User: The target is a DUF2283 domain-containing protein: MKLHVVYNKDGDIVAAARVDTTAPVRIRPNADEQAGHRAADVYVPAEYHHYDLAGVCQNLKVDVKSKSPDLKPKD
The starting design is an 81-residue minibinder: SKVKLSKKELEKILKEVEKQYEEAPWAKSIEIEFKDPRVDLKEQKKMLKKALKEAGFKGYYLKVDKKNNSINIYKPGYAPQ

Modelled complex:
């Protein structure tokens, strides 16, 4: 499952949507760079595929120390 | 040849833009990226601006981004520098 996420400098997800690569139009909020937001397309780890989108955002964060943005559990 | 979206497709796009602003109220702008590079971005901007006005949304600023084949919609007061 692939998501488009917007996250803050600490890796907290502030917006997420499932990515549909077959859709003719892709609609998403822009990251607010002045607030320190970044955006990335990420894959949900297999152990969390049973979560809905809200569950992913509540339990996972972006690893901001990696060069490749990946989802990891919140501490 | 250029491609135009139908009125129904534009209404669907605006509904999704509205949903995105509801779910991300911090967002200053929403990006509408088109997969088909033949889409007439200038014409779609014109049609989207008209559709926004007809839906009662005033003061939104639209900007074409040719590099991303997209149109960005900015909330009133948040137009790019």
């Amino acid at each position: 499952m692939k998501l488009h996420v917007v996250y803050n400098k600490d890796g907290d997800i502030v917006a997420a949507a499932r990515v549909d690569t077959t859709a003719p139009v892709r609609i998403r909020p822009n990251a607010d760079e002045q607030a320190g937001h970044r955006a990335a397309d990420v894959y949900v780890p297999a152990e969390y595929h049973h979560y809905d989108l809200a569950g992913v955002c509540q339990n996972l964060k972006v690893d901001v120390k990696s060069k490749s943005p990946d989802l990891k559990p919140k501490d | 040849s250029k491609v135009k979206l139908s009125k129904k497709e534009l209404e669907k796009i605006l509904k999704e833009v509205e949903k995105q602003y509801e779910e991300a109220p911090w967002a200053k702008s929403i990006e509408i990226e088109f997969k088909d590079p033949r889409v007439d971005l200038k014409e779609q901007k014109k049609m989207l601006k008209k559709a926004l006005k007809e839906a009662g949304f005033k003061g939104y600023y639209l900007k074409v981004d040719k590099k991303n084949n997209s149109i960005n919609i900015y909330k009133p007061g948040y137009a790019p520098q």
Where does it sit on the target?

Reply: The binder's first strand and the loop after it run alongside target residues P24 to N30, pairing backbone to backbone. Its first helix covers the hydrophobic target residues V25 and I27, and the loop carrying binder W26 reaches target V14 and A15. All structures and binding effects here, however plausible, are computed predictions rather than measurements. Each variant is compared with the reference, the best design so far.

User: What does I30V/N72T do to the binder's affinity for the target?

Reply: Nothing meaningful; predicted affinity holds steady. Binder I30, in the first strand, rests against target R28 and P29, while binder N72, in the third, hydrogen-bonds to target N30. Their replacements only graze the target. New contacts from binder Q20 to target P29 and binder W26 to target D32 may compensate. The starting design remains the reference.

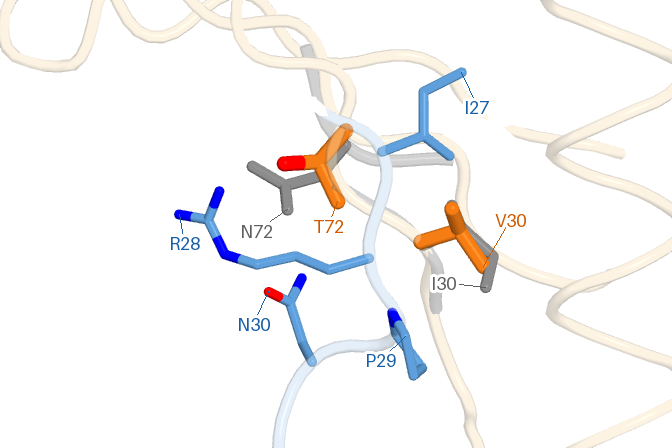
I30V/N72T near target I27, R28, P29 and N30, with old side chains gray, new ones orange and target residues blue. Each close-up shows one of several predicted models, with close polar atoms joined by dashes; the text counts only contacts that most of the models share.

User: Identify the impact of S29L/N72T on binding strength.

Reply: Predicted binding strength decreases, so the pair is dropped. Binder S29, in the first strand, and binder N72 both hydrogen-bond to target N30 in the reference. Leucine's side chain cannot do that, but the variant has no reliable pose, and neither edit can be blamed alone.

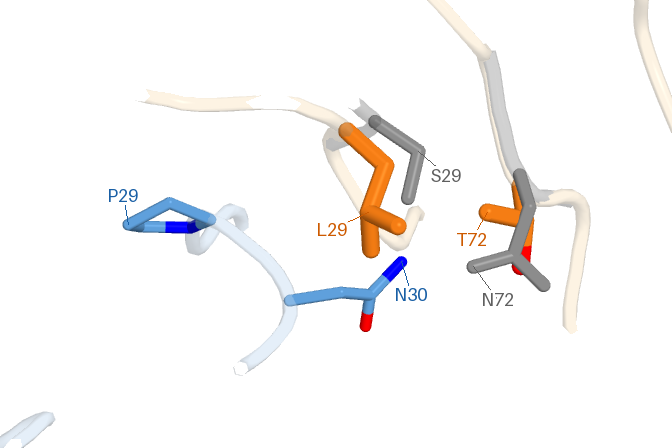
S29L/N72T laid onto the reference pose, beside target P29 and N30.

User: Does S29H undermine what the reference already does well?

Reply: Yes, it undermines predicted binding and is not kept. Histidine preserves the backbone pairing with target N30 and leans against it, but serine's side-chain hydrogen bond is gone. Binder N72 also loses its bond to target N30, and binder K28 its salt bridge to target D32. The larger ring probably disturbs this polar cluster, outweighing new bonds from binder Q20 to the target backbone.

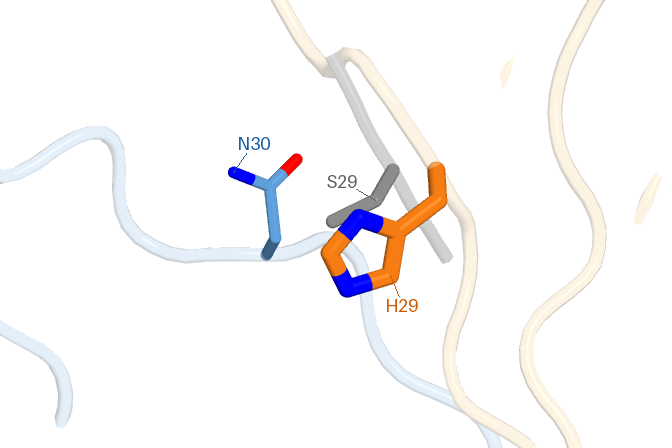
S29H beside target N30.

User: Is the interaction likely to be reinforced by S29G?

Reply: No, binding is predicted to be far weaker, and serine stays. Glycine has no hydroxyl to offer target N30, and its flexibility may loosen the strand pairing. With no dependable pose this is an inference, but all the replacements tried suggest that the position suits a small hydrogen-bonding side chain.

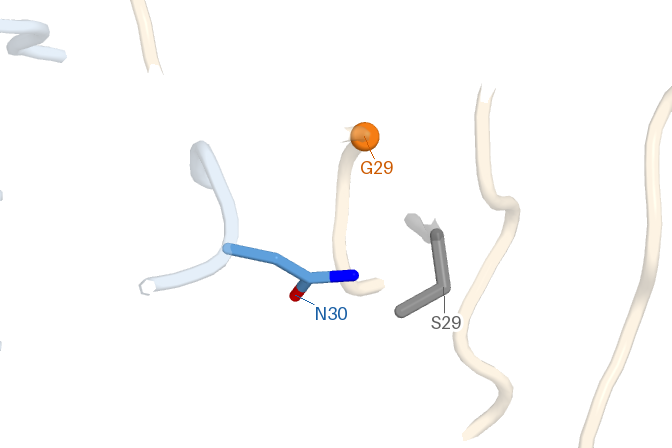
S29G beside target N30.

User: Does E33D/K35W improve binding to the target?

Reply: No, it is roughly neutral in the prediction and is not adopted. In the binder's first strand, D33 keeps the backbone bond to target R26 and the salt bridge to target R28, and adds a salt bridge to target R26. In the following loop, tryptophan retains lysine's pairing with target P24, trades a bond to the backbone of target T21 for one to A23, and spreads over target V25 and R26. Losses elsewhere, including binder I30 against target R28, may offset these gains.

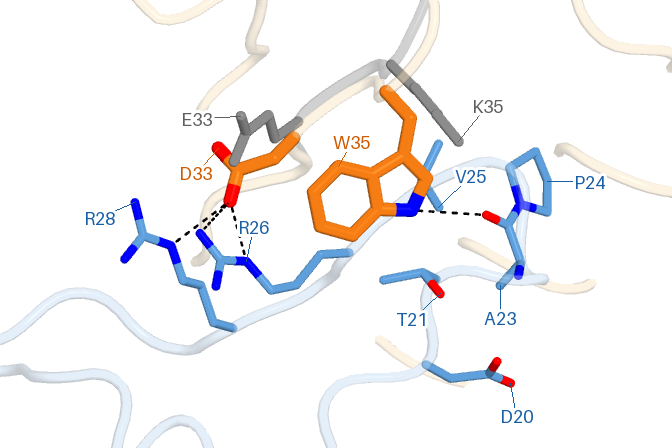
E33D/K35W with target D20, T21, A23, P24, V25, R26 and R28.

User: What does I30V alone do to affinity?

Reply: Computed affinity holds steady, so the reference stands. The shorter valine only brushes target I27 through N30, where isoleucine sits against target R28 and P29. That close fit appears dispensable.

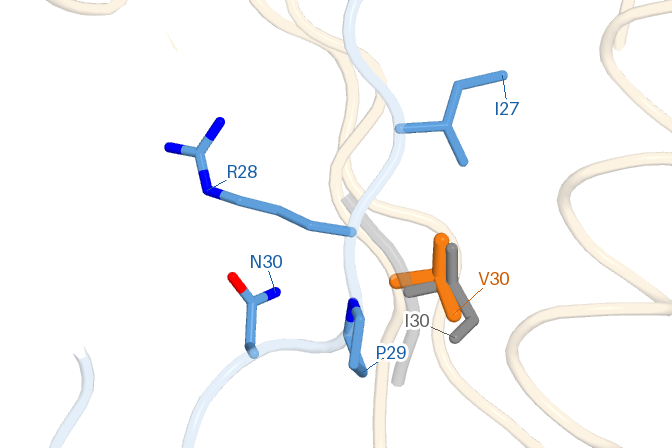
I30V with target I27, R28, P29 and N30.

User: Identify the impact of I30R on binding strength.

Reply: Modelled binding strength is unaffected, and the edit is set aside. Arginine still lies against target R28 and P29, plausibly using its hydrocarbon stem in place of isoleucine. Binder V17 and Q20 gain contact with target I27, while binder W26 leaves target V6 and H37.

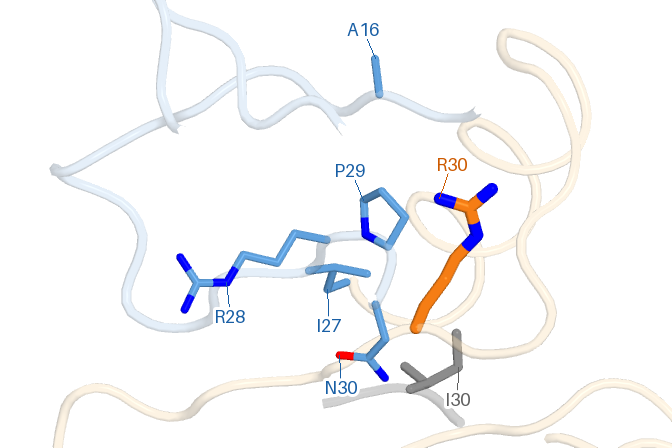
I30R with target A16, I27, R28, P29 and N30.

User: Does K35E undermine what the reference does well?

Reply: No, it is predicted to keep pace, without replacing the reference. Glutamate gives up the bond to the backbone of target T21 and forms a salt bridge with target R26. Lysine, tryptophan and glutamate all keep the backbone pairing with target P24, which may matter more here than charge.

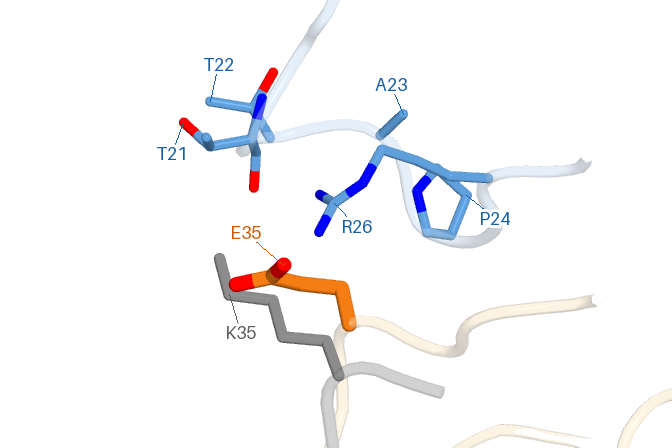
K35E with target T21, T22, A23, P24 and R26.

User: Is the interaction likely to be reinforced by K28R/E33D?

Reply: No, the prediction is that it is undermined, so both edits are dropped. In the reference, binder loop residue K28 forms a salt bridge with target D32 and a hydrogen bond with target Q34, and binder E33 pairs with target R28. Both charges are preserved, but the variant cannot be placed confidently, so contacts offer no explanation. E33D is tolerated alongside K35W, which casts suspicion on K28R without isolating it.

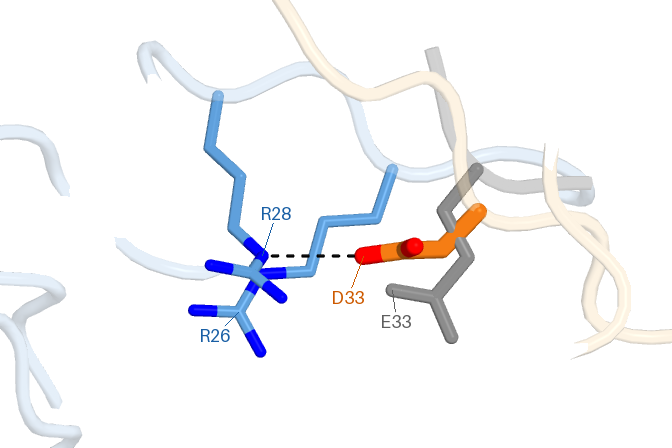
E33D beside target R26 and R28.

User: Does W26L/F34R improve binding?

Reply: No, predicted binding is about the same, and the reference is unchanged. Binder W26 touches target V6, V14, A15 and H37 and hydrogen-bonds to the backbone of target V14; leucine keeps only the packing against V14. In the binder's first strand, arginine takes over phenylalanine's contact with target V25. Neither aromatic ring seems essential.

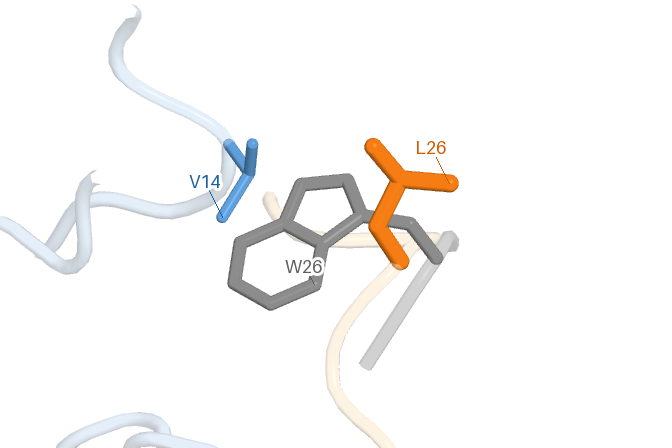
W26L beside target V14, with the old binder laid onto the new pose.

User: What does Q20V/W26V do to affinity?

Reply: Nothing meaningful is predicted, so neither edit is kept. Binder Q20, in the first helix, only skims target I27 to P29, whereas valine settles against target P29. Binder V26 holds on to target V14 alone, and binder A24 gains target A15. These small hydrophobic contacts may make up for the missing ring.

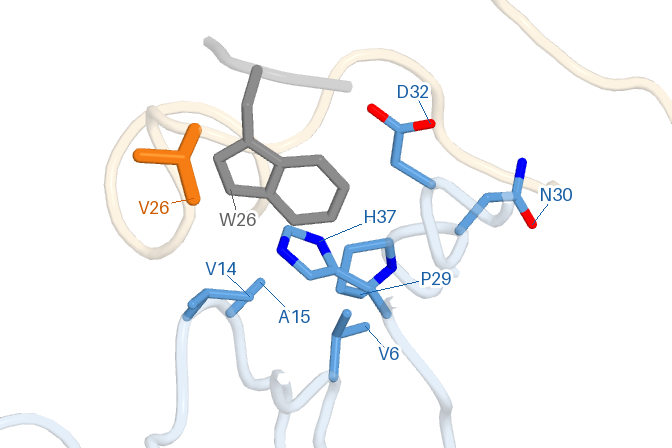
W26V with target V6, V14, A15, P29, N30, D32 and H37.

User: Identify the impact of V17W on binding strength.

Reply: Expected binding strength is unaffected, and valine stays. Binder V17, in the first helix, lies at the fringe of target I27, and tryptophan finds no consistent contact at all. The added bulk apparently goes unused.

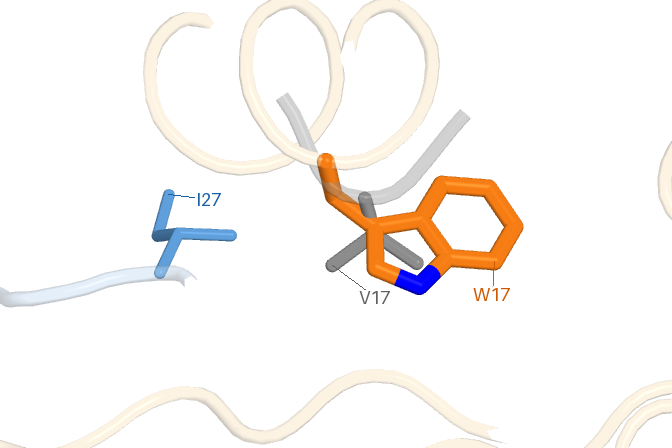
V17W near target I27.

User: Does P25W/M47K undermine what the reference does well?

Reply: No, it builds on it: predicted binding improves, and this variant becomes the reference. The contacts do not explain why. Neither binder P25, in the loop, nor binder M47, in the second helix, steadily touches the target. Afterward, binder W25 only grazes target V14, binder K47 makes no steady contact, and binder W26 loses target V6 and H37. Removing proline may free the loop, but the credit belongs to the pair.

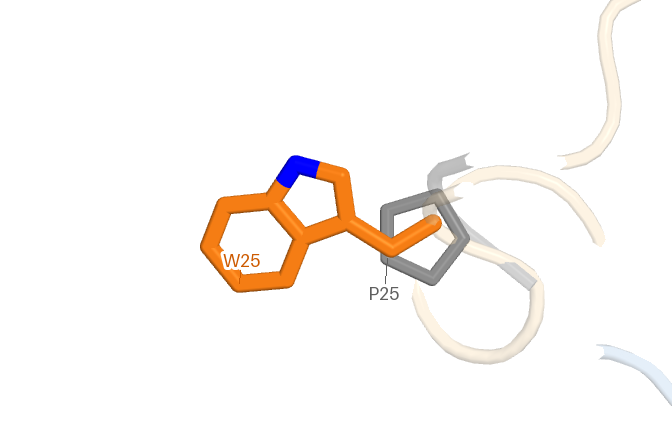
P25W, with the old binder laid onto the new pose and no target residue close enough to draw.

User: Is the interaction likely to be reinforced by A27E?

Reply: Yes, it is predicted to be reinforced, and A27E joins P25W/M47K in the reference. This loop position hardly meets the target: alanine brushes target A15 and P29, and glutamate brushes target V14. The pose shifts, however. Binder I13 and E16 leave target I27 for target P24 and A23 respectively, although this puts binder E16 near the like charge of target D20. In the new pose, binder W25 nestles against target I13, V14, A15 and C57. The benefit probably comes from this repositioning rather than from a direct glutamate contact.

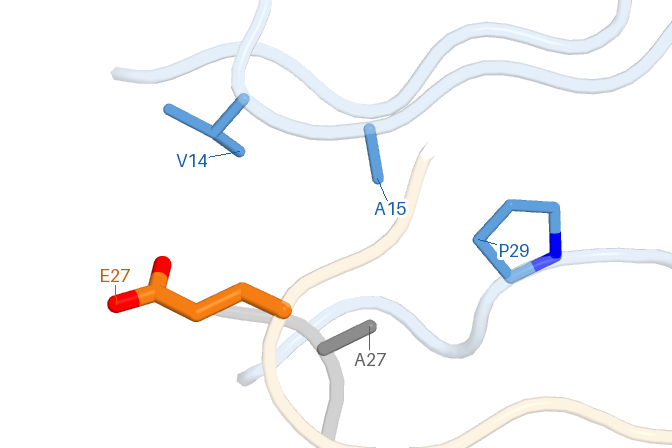
A27E with target V14, A15 and P29.

User: Does Q20M improve binding?

Reply: No, it makes predicted binding worse, so glutamine stays. Binder Q20 now lies against target V25 and I27 and hydrogen-bonds to their backbones. Methionine lacks the amide for this and instead contacts target A16, R28 and P29, while binder I13 and E16 return to target I27. The amide may anchor the shifted pose. That would fit the tolerance of Q20V/W26V in the starting design, where glutamine lacks these bonds.

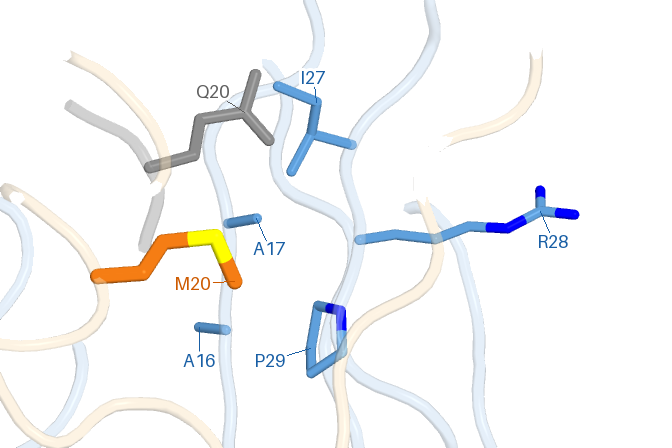
Q20M with target A16, A17, I27, R28 and P29, with the old binder laid onto the new pose.

User: What does I32L do to affinity?

Reply: It lowers predicted affinity and is not kept. Binder I32, in the first strand, rests on target I27; leucine touches target V25 as well. Yet binder I13 and E16 lose target P24 and A23 and slip back toward their earlier partners. Isoleucine's branching near the backbone suits strands and may support the shifted helix better.

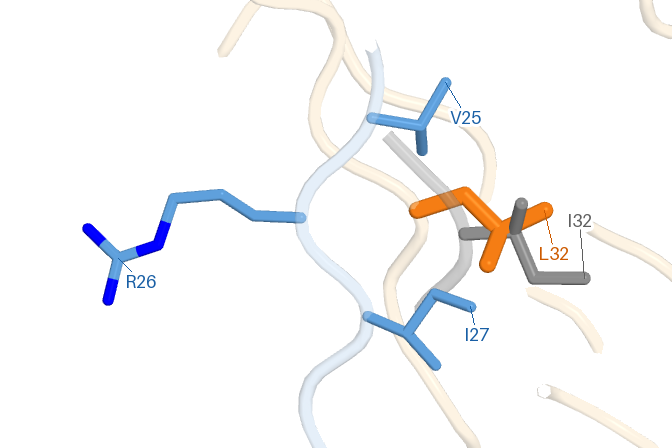
I32L with target V25, R26 and I27.

User: Which design is best overall?

Reply: The one carrying P25W/A27E/M47K. It is predicted to bind far better than the start, with moderate confidence in the modelled interface.
Its sequence is: SKVKLSKKELEKILKEVEKQYEEAWWEKSIEIEFKDPRVDLKEQKKKLKKALKEAGFKGYYLKVDKKNNSINIYKPGYAPQ

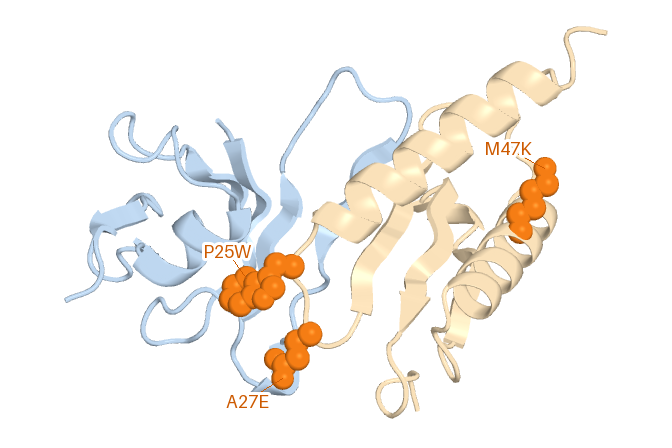
The final complex, with the target pale blue, the binder pale orange and the P25W/A27E/M47K side chains as orange spheres.

User: What does this target want from a binder?

Reply: The predictions favor backbone pairing of binder positions 29, 31, 33 and 35 with target N30, R28, R26 and P24. Along that stretch, they favor a small polar serine at 29 and isoleucine at 32 over target I27. Complementary charges flank the pairing: binder E31 and E33 face target R28, and binder K28 faces target D32.

They also favor glutamine at binder 20 to bond with the target backbone, and P25W/M47K together with A27E, a combination that puts tryptophan on the hydrophobic patch around target V14. Binder positions 17, 26, 30, 34 and 35 tolerate the replacements tried, at least in the starting design.

The predictions argue against glycine or bulky side chains at binder 29, methionine at 20, leucine at 32 and the K28R/E33D pair, conservative as those last edits look.